Scientist: A tryptophan flanked by a phenylalanine and an arginine marks this site on the very-short-patch-repair endonuclease from Caulobacteraceae.

The target sequence is MILIYPFHAAVPLTYQRAARMRRNLTPPEARLWRYLKGGNLGGAKFWRQHPVGVYILDFYCPAAKLAVEVDGAVHAIPEKILHDRRRTAGLEAQGIRVLRYPAITIRDELDGVLAGIREAVGRGL

The starting 77-residue minibinder is QPLFIYYDSSGTELSERETEALNDVNNDLADGMDAAEAAGDRDTEAEAERRILRELLARAERRGDPVRADIIRRLLA

In silico complex, binder last:
Amino acid sequence: MILIYPFHAAVPLTYQRAARMRRNLTPPEARLWRYLKGGNLGGAKFWRQHPVGVYILDFYCPAAKLAVEVDGAVHAIPEKILHDRRRTAGLEAQGIRVLRYPAITIRDELDGVLAGIREAVGRGL
Amino acid sequence: QPLFIYYDSSGTELSERETEALNDVNNDLADGMDAAEAAGDRDTEAEAERRILRELLARAERRGDPVRADIIRRLLA
Repeated sequence: MILIYPFHAAVPLTYQRAARMRRNLTPPEARLWRYLKGGNLGGAKFWRQHPVGVYILDFYCPAAKLAVEVDGAVHAIPEKILHDRRRTAGLEAQGIRVLRYPAITIRDELDGVLAGIREAVGRGL
Repeated sequence: QPLFIYYDSSGTELSERETEALNDVNNDLADGMDAAEAAGDRDTEAEAERRILRELLARAERRGDPVRADIIRRLLA
């Protein structure tokens, strides 16, 4: 059994429970993952679907303390927008930087997305 | 100062090599779970996870990667 402790957290999470939080990647997430996995983006190592408390990060680079998240909803409702803002603030309060991209941006502007992630990784090092 | 620290069940912190192996295993397992779902696998999530971990263990053993093999054994335990 492997335990995951967030730095300064009081309660650990077992890896098994963390793994149960994972979901299948959506098509835009899977497309982005092909370029992030295996150190393909400038050698940066990413975790796919890493837990943080009750949240799961789509992609997380530990070396840069950088989360990259894909918004799938085209018609985001106000409740979801407020939830996402609170989530981002909570993550940033823990020292995790968050880049968030709409799914359509992954589809239509992938080169710019990858460049932005690469720049953000460099600033975190 | 890493934001996440990984321990075994006895309270021993994983080494950098063990943590990197855990990262790789996590990604391979998650990718394998997606592939199993796409193939219409009838196993429960728990059954599929254990099957994939055993496959990853066999690969690590064949390749002579004892750190990765040990991580996988701890996940199966």

How do they meet?

Colleague: A binder strand pairs with the target's N-terminal strand, while the binder's first helix crosses target Trp47 and Arg48. These structures and every outcome come from a prediction model, so real binding may differ.

Scientist: Take valine in place of binder Ile5, whose backbone pairs with target Tyr5, plus phenylalanine in place of Leu75, which rests on target Tyr15. Could they weaken the interaction?

Colleague: Yes, it is predicted to weaken greatly. No reliable binding arrangement emerges, so neither mutation can be singled out.

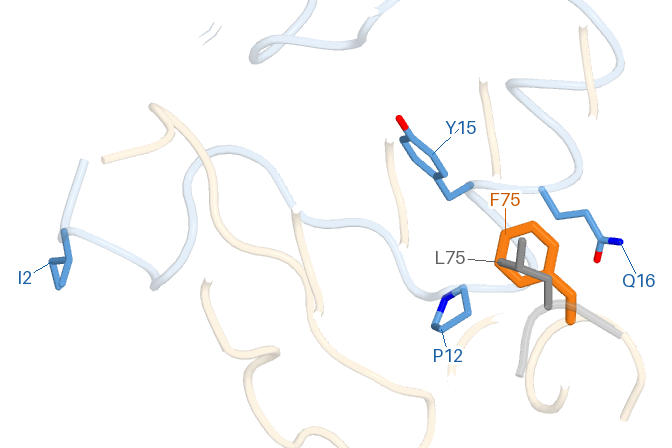
Phenylalanine in place of Leu75 near target Ile2 and Tyr15, with the old side chain gray, the new one orange and target residues blue. The close-ups each come from a single predicted structure, whose polar contacts are dashed; a bond that most other predictions lack is treated as absent in the text.

Scientist: Binder Asp34 touches target Asn24, hydrogen-bonds to the Leu25 backbone and forms a salt bridge with Arg48. True or false: glutamate in its place would favor binding.

Colleague: False; it is predicted to disfavor binding. Glutamate keeps all those contacts, so they don't explain the loss.

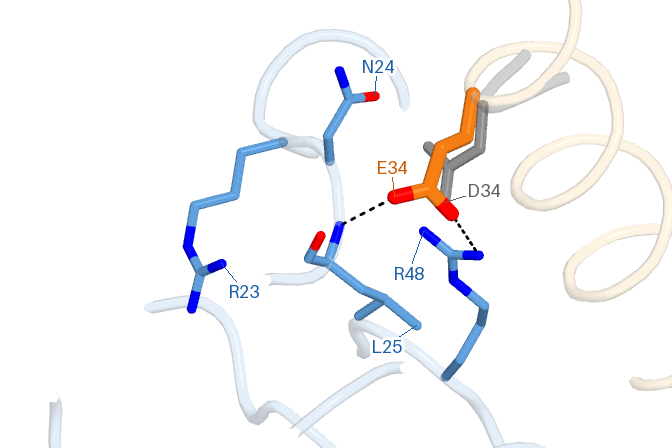
Glutamate in place of Asp34, with target Asn24, Leu25 and Arg48.

Scientist: Binder Phe4 lies against target Ile4, Pro6, His50, Val52 and Tyr60, and binder Glu49 pairs with target Arg20. Would you expect leucine in place of Phe4, with aspartate in place of Glu49, to destabilise the complex?

Colleague: Yes, the complex is likely destabilised. Leucine loses target Ile4 and Val52, and aspartate makes no lasting contact. Either side chain may be too short.

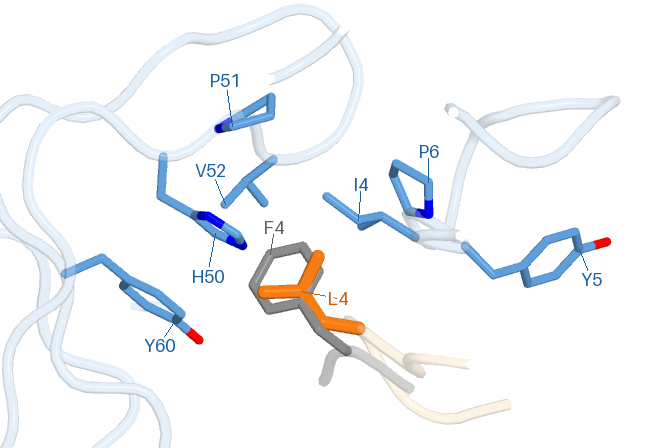
Leucine in place of Phe4, with target Pro6, His50 and Tyr60.

Scientist: What's the verdict on alanine in place of binder Leu29, which only grazes target Tyr15 and Arg22?

Colleague: Unfavorable: weaker predicted binding. Alanine makes no lasting contact, and binder Tyr6 and Leu22 come off target Trp47. Leucine may help position the helix despite touching so little.

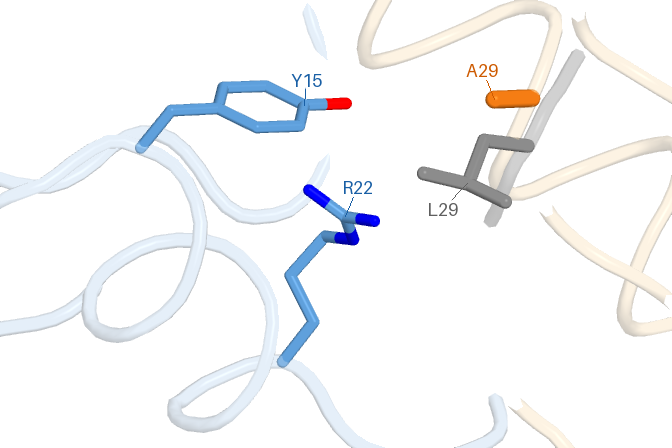
Alanine in place of Leu29, with target Tyr15 and Arg22.

Scientist: Binder Leu22 nestles against target Ile2, Tyr15 and Trp47. Could asparagine in its place weaken the interaction?

Colleague: Yes, it likely weakens it. Asparagine hydrogen-bonds to target Tyr15 but leaves the other two. The binder shifts, losing backbone bonds to target Tyr5 and Phe7. One polar bond probably cannot replace leucine's fit against this greasy surface.

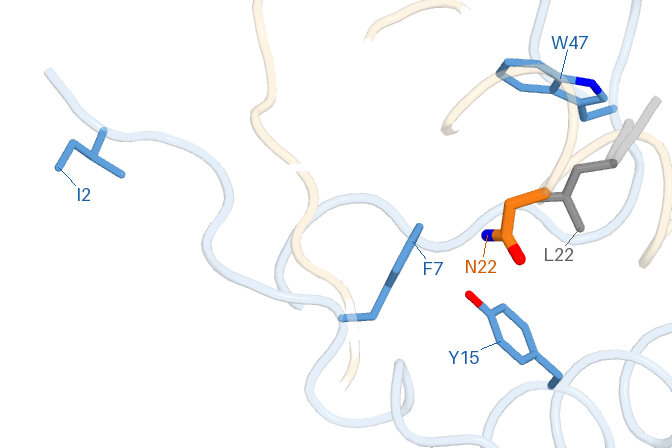
Asparagine in place of Leu22, with target Ile2, Tyr15 and Trp47.

Scientist: Binder Leu3 pairs its backbone with target Phe7 and touches Lys65 and Ile96. True or false: isoleucine in its place, with glutamate in place of the lightly engaged Leu29, would favor binding.

Colleague: False; the prediction is weaker binding. Isoleucine keeps the packing but loses the backbone bond, and glutamate merely brushes target Arg22. Binder Tyr6 and Leu22 again leave target Trp47, so removing Leu29 may contribute.

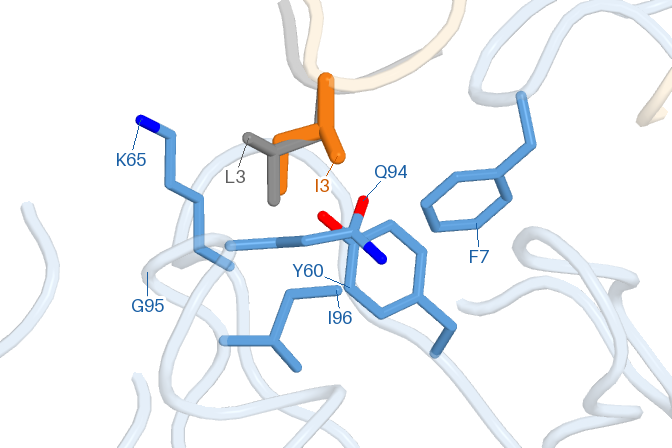
Isoleucine in place of Leu3, with target Phe7, Lys65 and Ile96.

Scientist: Would you expect lysine in place of binder Leu14, a loop residue leaning on target Ile2, to destabilise the complex?

Colleague: Yes, it is likely destabilised severely. The model finds no convincing placement for the binder. A charge probably suits this hydrophobic contact poorly.

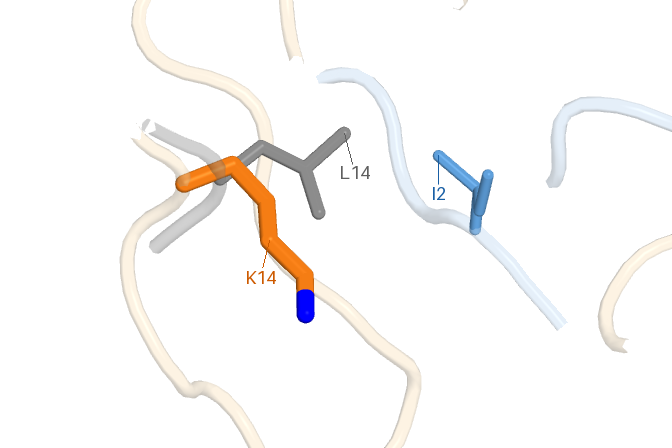
Lysine in place of Leu14, overlaid on the earlier design's pose beside target Ile2.

Scientist: What's the verdict on valine in place of binder Phe4, the ring lying among target Pro6, His50 and Tyr60?

Colleague: Unfavorable: binding is expected to weaken. Valine only skims the patch and no longer reaches target Tyr60. Together with the leucine variant, this suggests the spot needs a large, flat side chain.

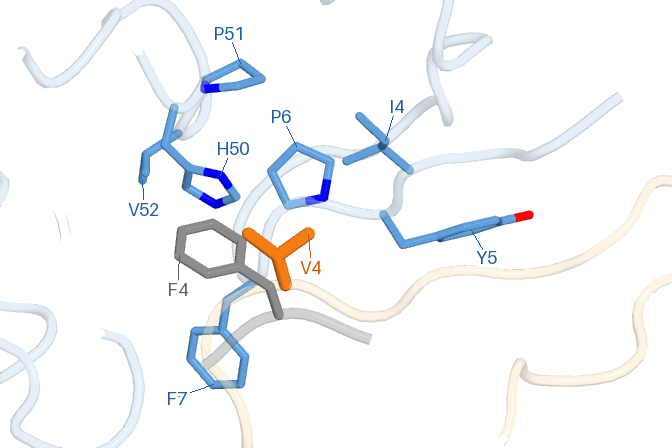
Valine in place of Phe4, with target Ile4, Pro6 and His50.

Scientist: Binder Tyr7 pairs its backbone with target Leu3 and lies on Tyr5, while binder Arg74 grazes target Met1 and Ile2. Could tryptophan in place of Tyr7, with histidine in place of Arg74, weaken the interaction?

Colleague: Yes, it likely weakens it greatly, leaving no trustworthy model of the complex. Tryptophan might crowd the paired strands, but histidine could equally be responsible.

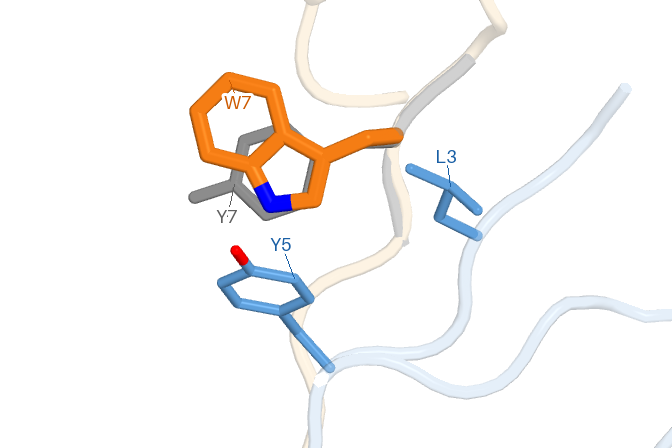
Tryptophan in place of Tyr7, with target Leu3 and Tyr5.

Scientist: Binder Tyr6 contacts target Ile4 and Trp47 and hydrogen-bonds to His50. Binder Asp24 pairs with target Lys45. True or false: glutamine in place of Tyr6, with glutamate in place of Asp24, would favor binding.

Colleague: False; it should strongly disfavor binding, and the predicted placement becomes unreliable. Glutamate preserves the charge, so I suspect the lost aromatic ring, though nothing isolates it.

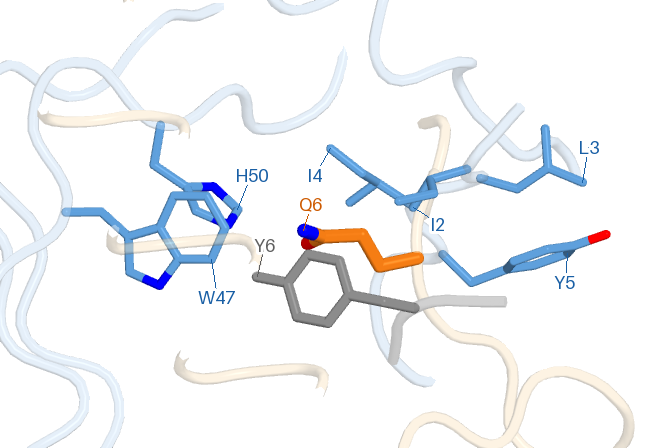
Glutamine in place of Tyr6, overlaid on the earlier design's pose near target Ile4, Trp47 and His50.

Scientist: The current lead is still the starting design, whose Asn23 touches target Trp47. Would you expect methionine in place of Asn23 to destabilise the complex?

Colleague: No, the complex is likely stabilised, and this variant becomes the current lead. Methionine spans target Lys45, Phe46 and Trp47. Its long, flexible, nonpolar chain probably covers surface that asparagine cannot reach.

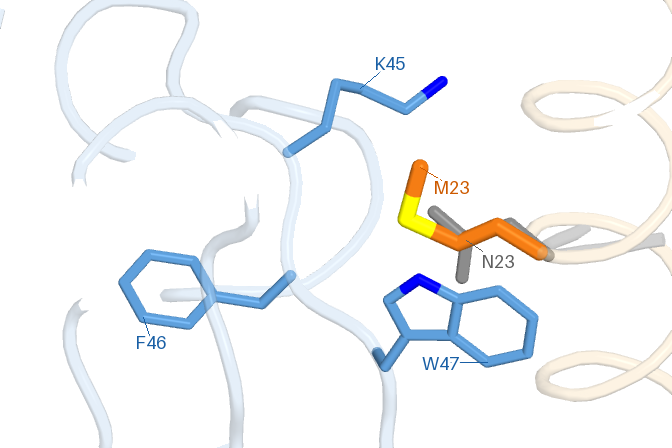
Methionine in place of Asn23, with target Lys45, Phe46 and Trp47.

Scientist: In that lead, Ser9 has no lasting contact and Leu22 sits on target Tyr15 and Trp47. What's the verdict on aspartate in place of Ser9, with isoleucine in place of Leu22?

Colleague: Unfavorable: much weaker predicted binding. Aspartate touches target Ala9, while isoleucine keeps Tyr15 but loses Trp47. Binder Asp34 also loses its bond to target Leu25. Leucine's shape may matter as well as its greasiness, although aspartate could share the blame.

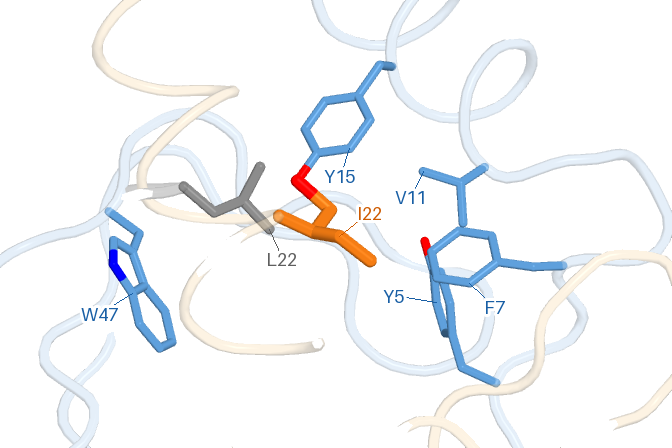
Isoleucine in place of Leu22, with target Tyr15 and Trp47.

Scientist: In the current lead, Tyr7 just brushes target Tyr5 and Arg74 has no steady partner. Could isoleucine in place of Tyr7, with lysine in place of Arg74, weaken the interaction?

Colleague: Unlikely; it should strengthen it, and both carry forward. Isoleucine packs against target Tyr5 and pairs its backbone with Leu3. Lysine touches target Ile2 and makes a backbone bond with Met1. Isoleucine's preference for strands may help, but the credit cannot be divided.

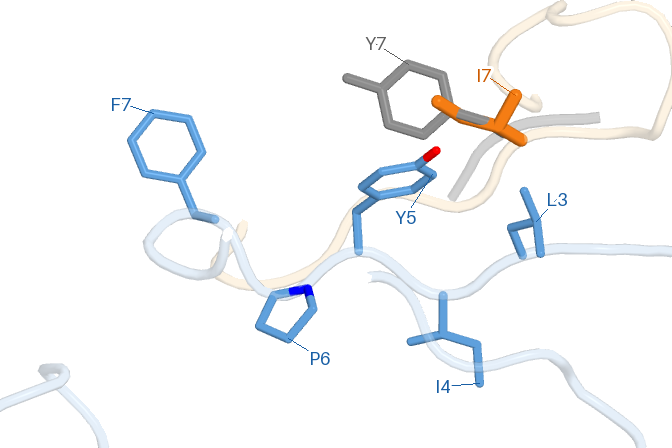
Isoleucine in place of Tyr7, with target Leu3 and Tyr5.

Scientist: Binder Asp31 hydrogen-bonds to target Trp33 and forms salt bridges with Lys37 and Arg48, while binder Glu37 grazes target Asn24. True or false: glycine in place of Asp31, with leucine in place of Glu37, would favor binding.

Colleague: False; predicted binding falls sharply. Glycine retains only a faint contact with target Arg48, and leucine still grazes Asn24. Losing aspartate's charged network is the likelier cause, though the two mutations are not separated.

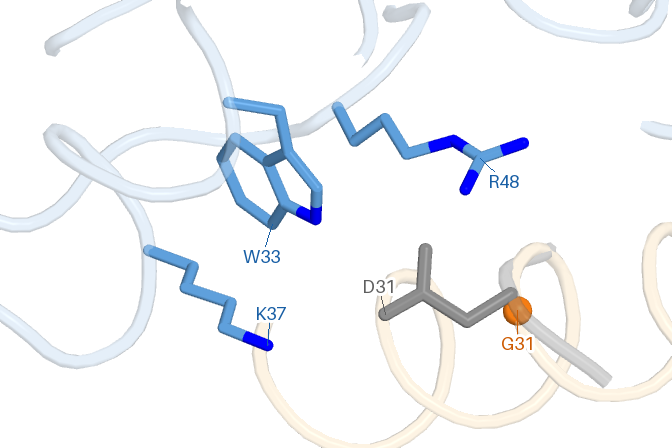
Glycine in place of Asp31, with target Trp33, Lys37 and Arg48.

Scientist: Binder Leu3 now touches target Lys65, Gly95 and Ile96 besides pairing with Phe7, and binder Ala30 rests on target Arg22 and Arg48. Would you expect alanine in place of Leu3, with glycine in place of Ala30, to destabilise the complex?

Colleague: No, it is likely stabilised, and both join the current lead. Alanine keeps the backbone bond and the Ile96 contact, and glycine's backbone hydrogen-bonds to target Arg48. Binder Phe4 gains contact with target Ile4, and binder Asn27 with target Arg48. Less bulk at one or both positions may let the binder settle closer.

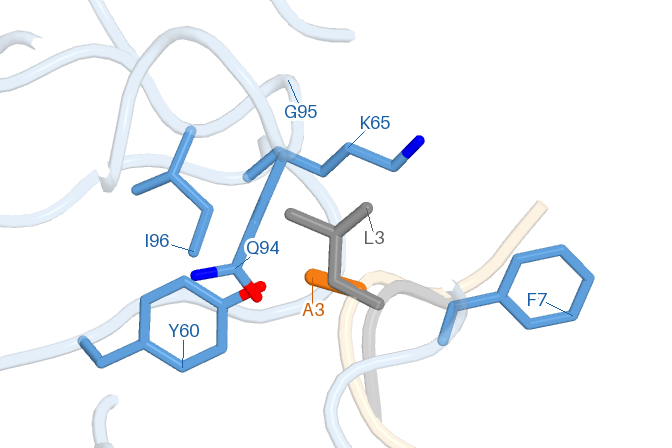
Alanine in place of Leu3, with target Phe7, Lys65 and Ile96.

Scientist: Binder Glu20 pairs with target Lys45. Binder Asn26 hydrogen-bonds to target Tyr15, Arg22 and the Arg48 backbone, and lies against Trp47. What's the verdict on lysine in place of Glu20, with glutamine in place of Asn26?

Colleague: Unfavorable: weaker binding is expected. Lysine puts a positive charge beside target Lys45. Glutamine keeps target Tyr15 and Trp47 but loses both arginine bonds. Repulsion, excess length or both may be responsible.

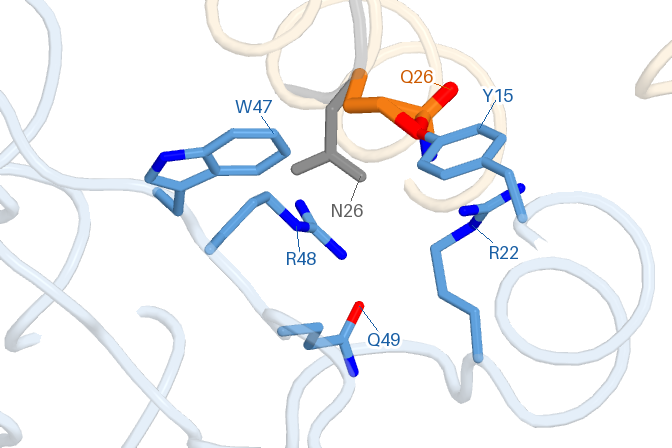
Glutamine in place of Asn26, with target Tyr15, Arg22, Trp47 and Arg48.

Scientist: Which design is best overall?

Colleague: The one carrying Ala3, Ile7, Met23, Gly30 and Lys74. It has a confidently modelled interface and is predicted to bind far better than the start.

Its sequence is QPAFIYIDSSGTELSERETEALMDVNNDLGDGMDAAEAAGDRDTEAEAERRILRELLARAERRGDPVRADIIRKLLA

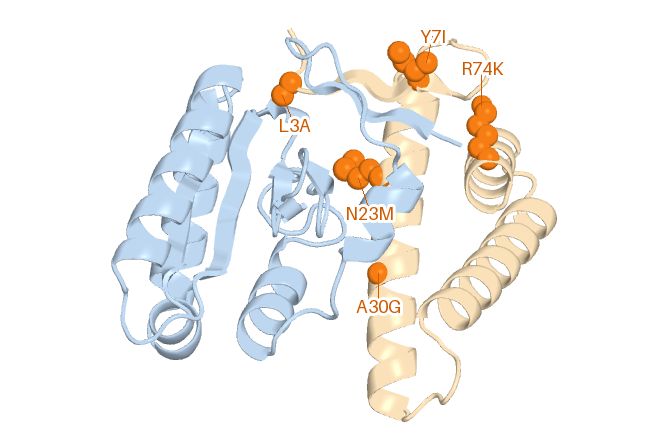
The whole final complex, with the target pale blue, the binder pale orange and side chains that differ from the start as orange spheres.

Scientist: So what does this target want from a binder?

Colleague: The predictions favor a strand whose backbone pairs with target Leu3, Tyr5 and Phe7, with binder Phe4 and Tyr6 presenting aromatic rings around target His50. They favor nonpolar cover from binder Leu14 on target Ile2, and from binder Leu22 and Met23 on target Trp47, with binder Leu29 retained.

Along the helix, they favor short polar side chains: binder Asn26 and Asn27 bonding to the target backbone, and binder Asp31 and Asp34 flanking target Arg48. Small residues at binder positions 3 and 30 are favored as a pair, as are Ile7 and Lys74.

They argue against shrinking binder Phe4, making position 14 or 22 polar, or lengthening Asp34. Less certainly, because those mutations come in pairs, they discourage removing binder Asp31 or placing a positive charge beside target Lys45.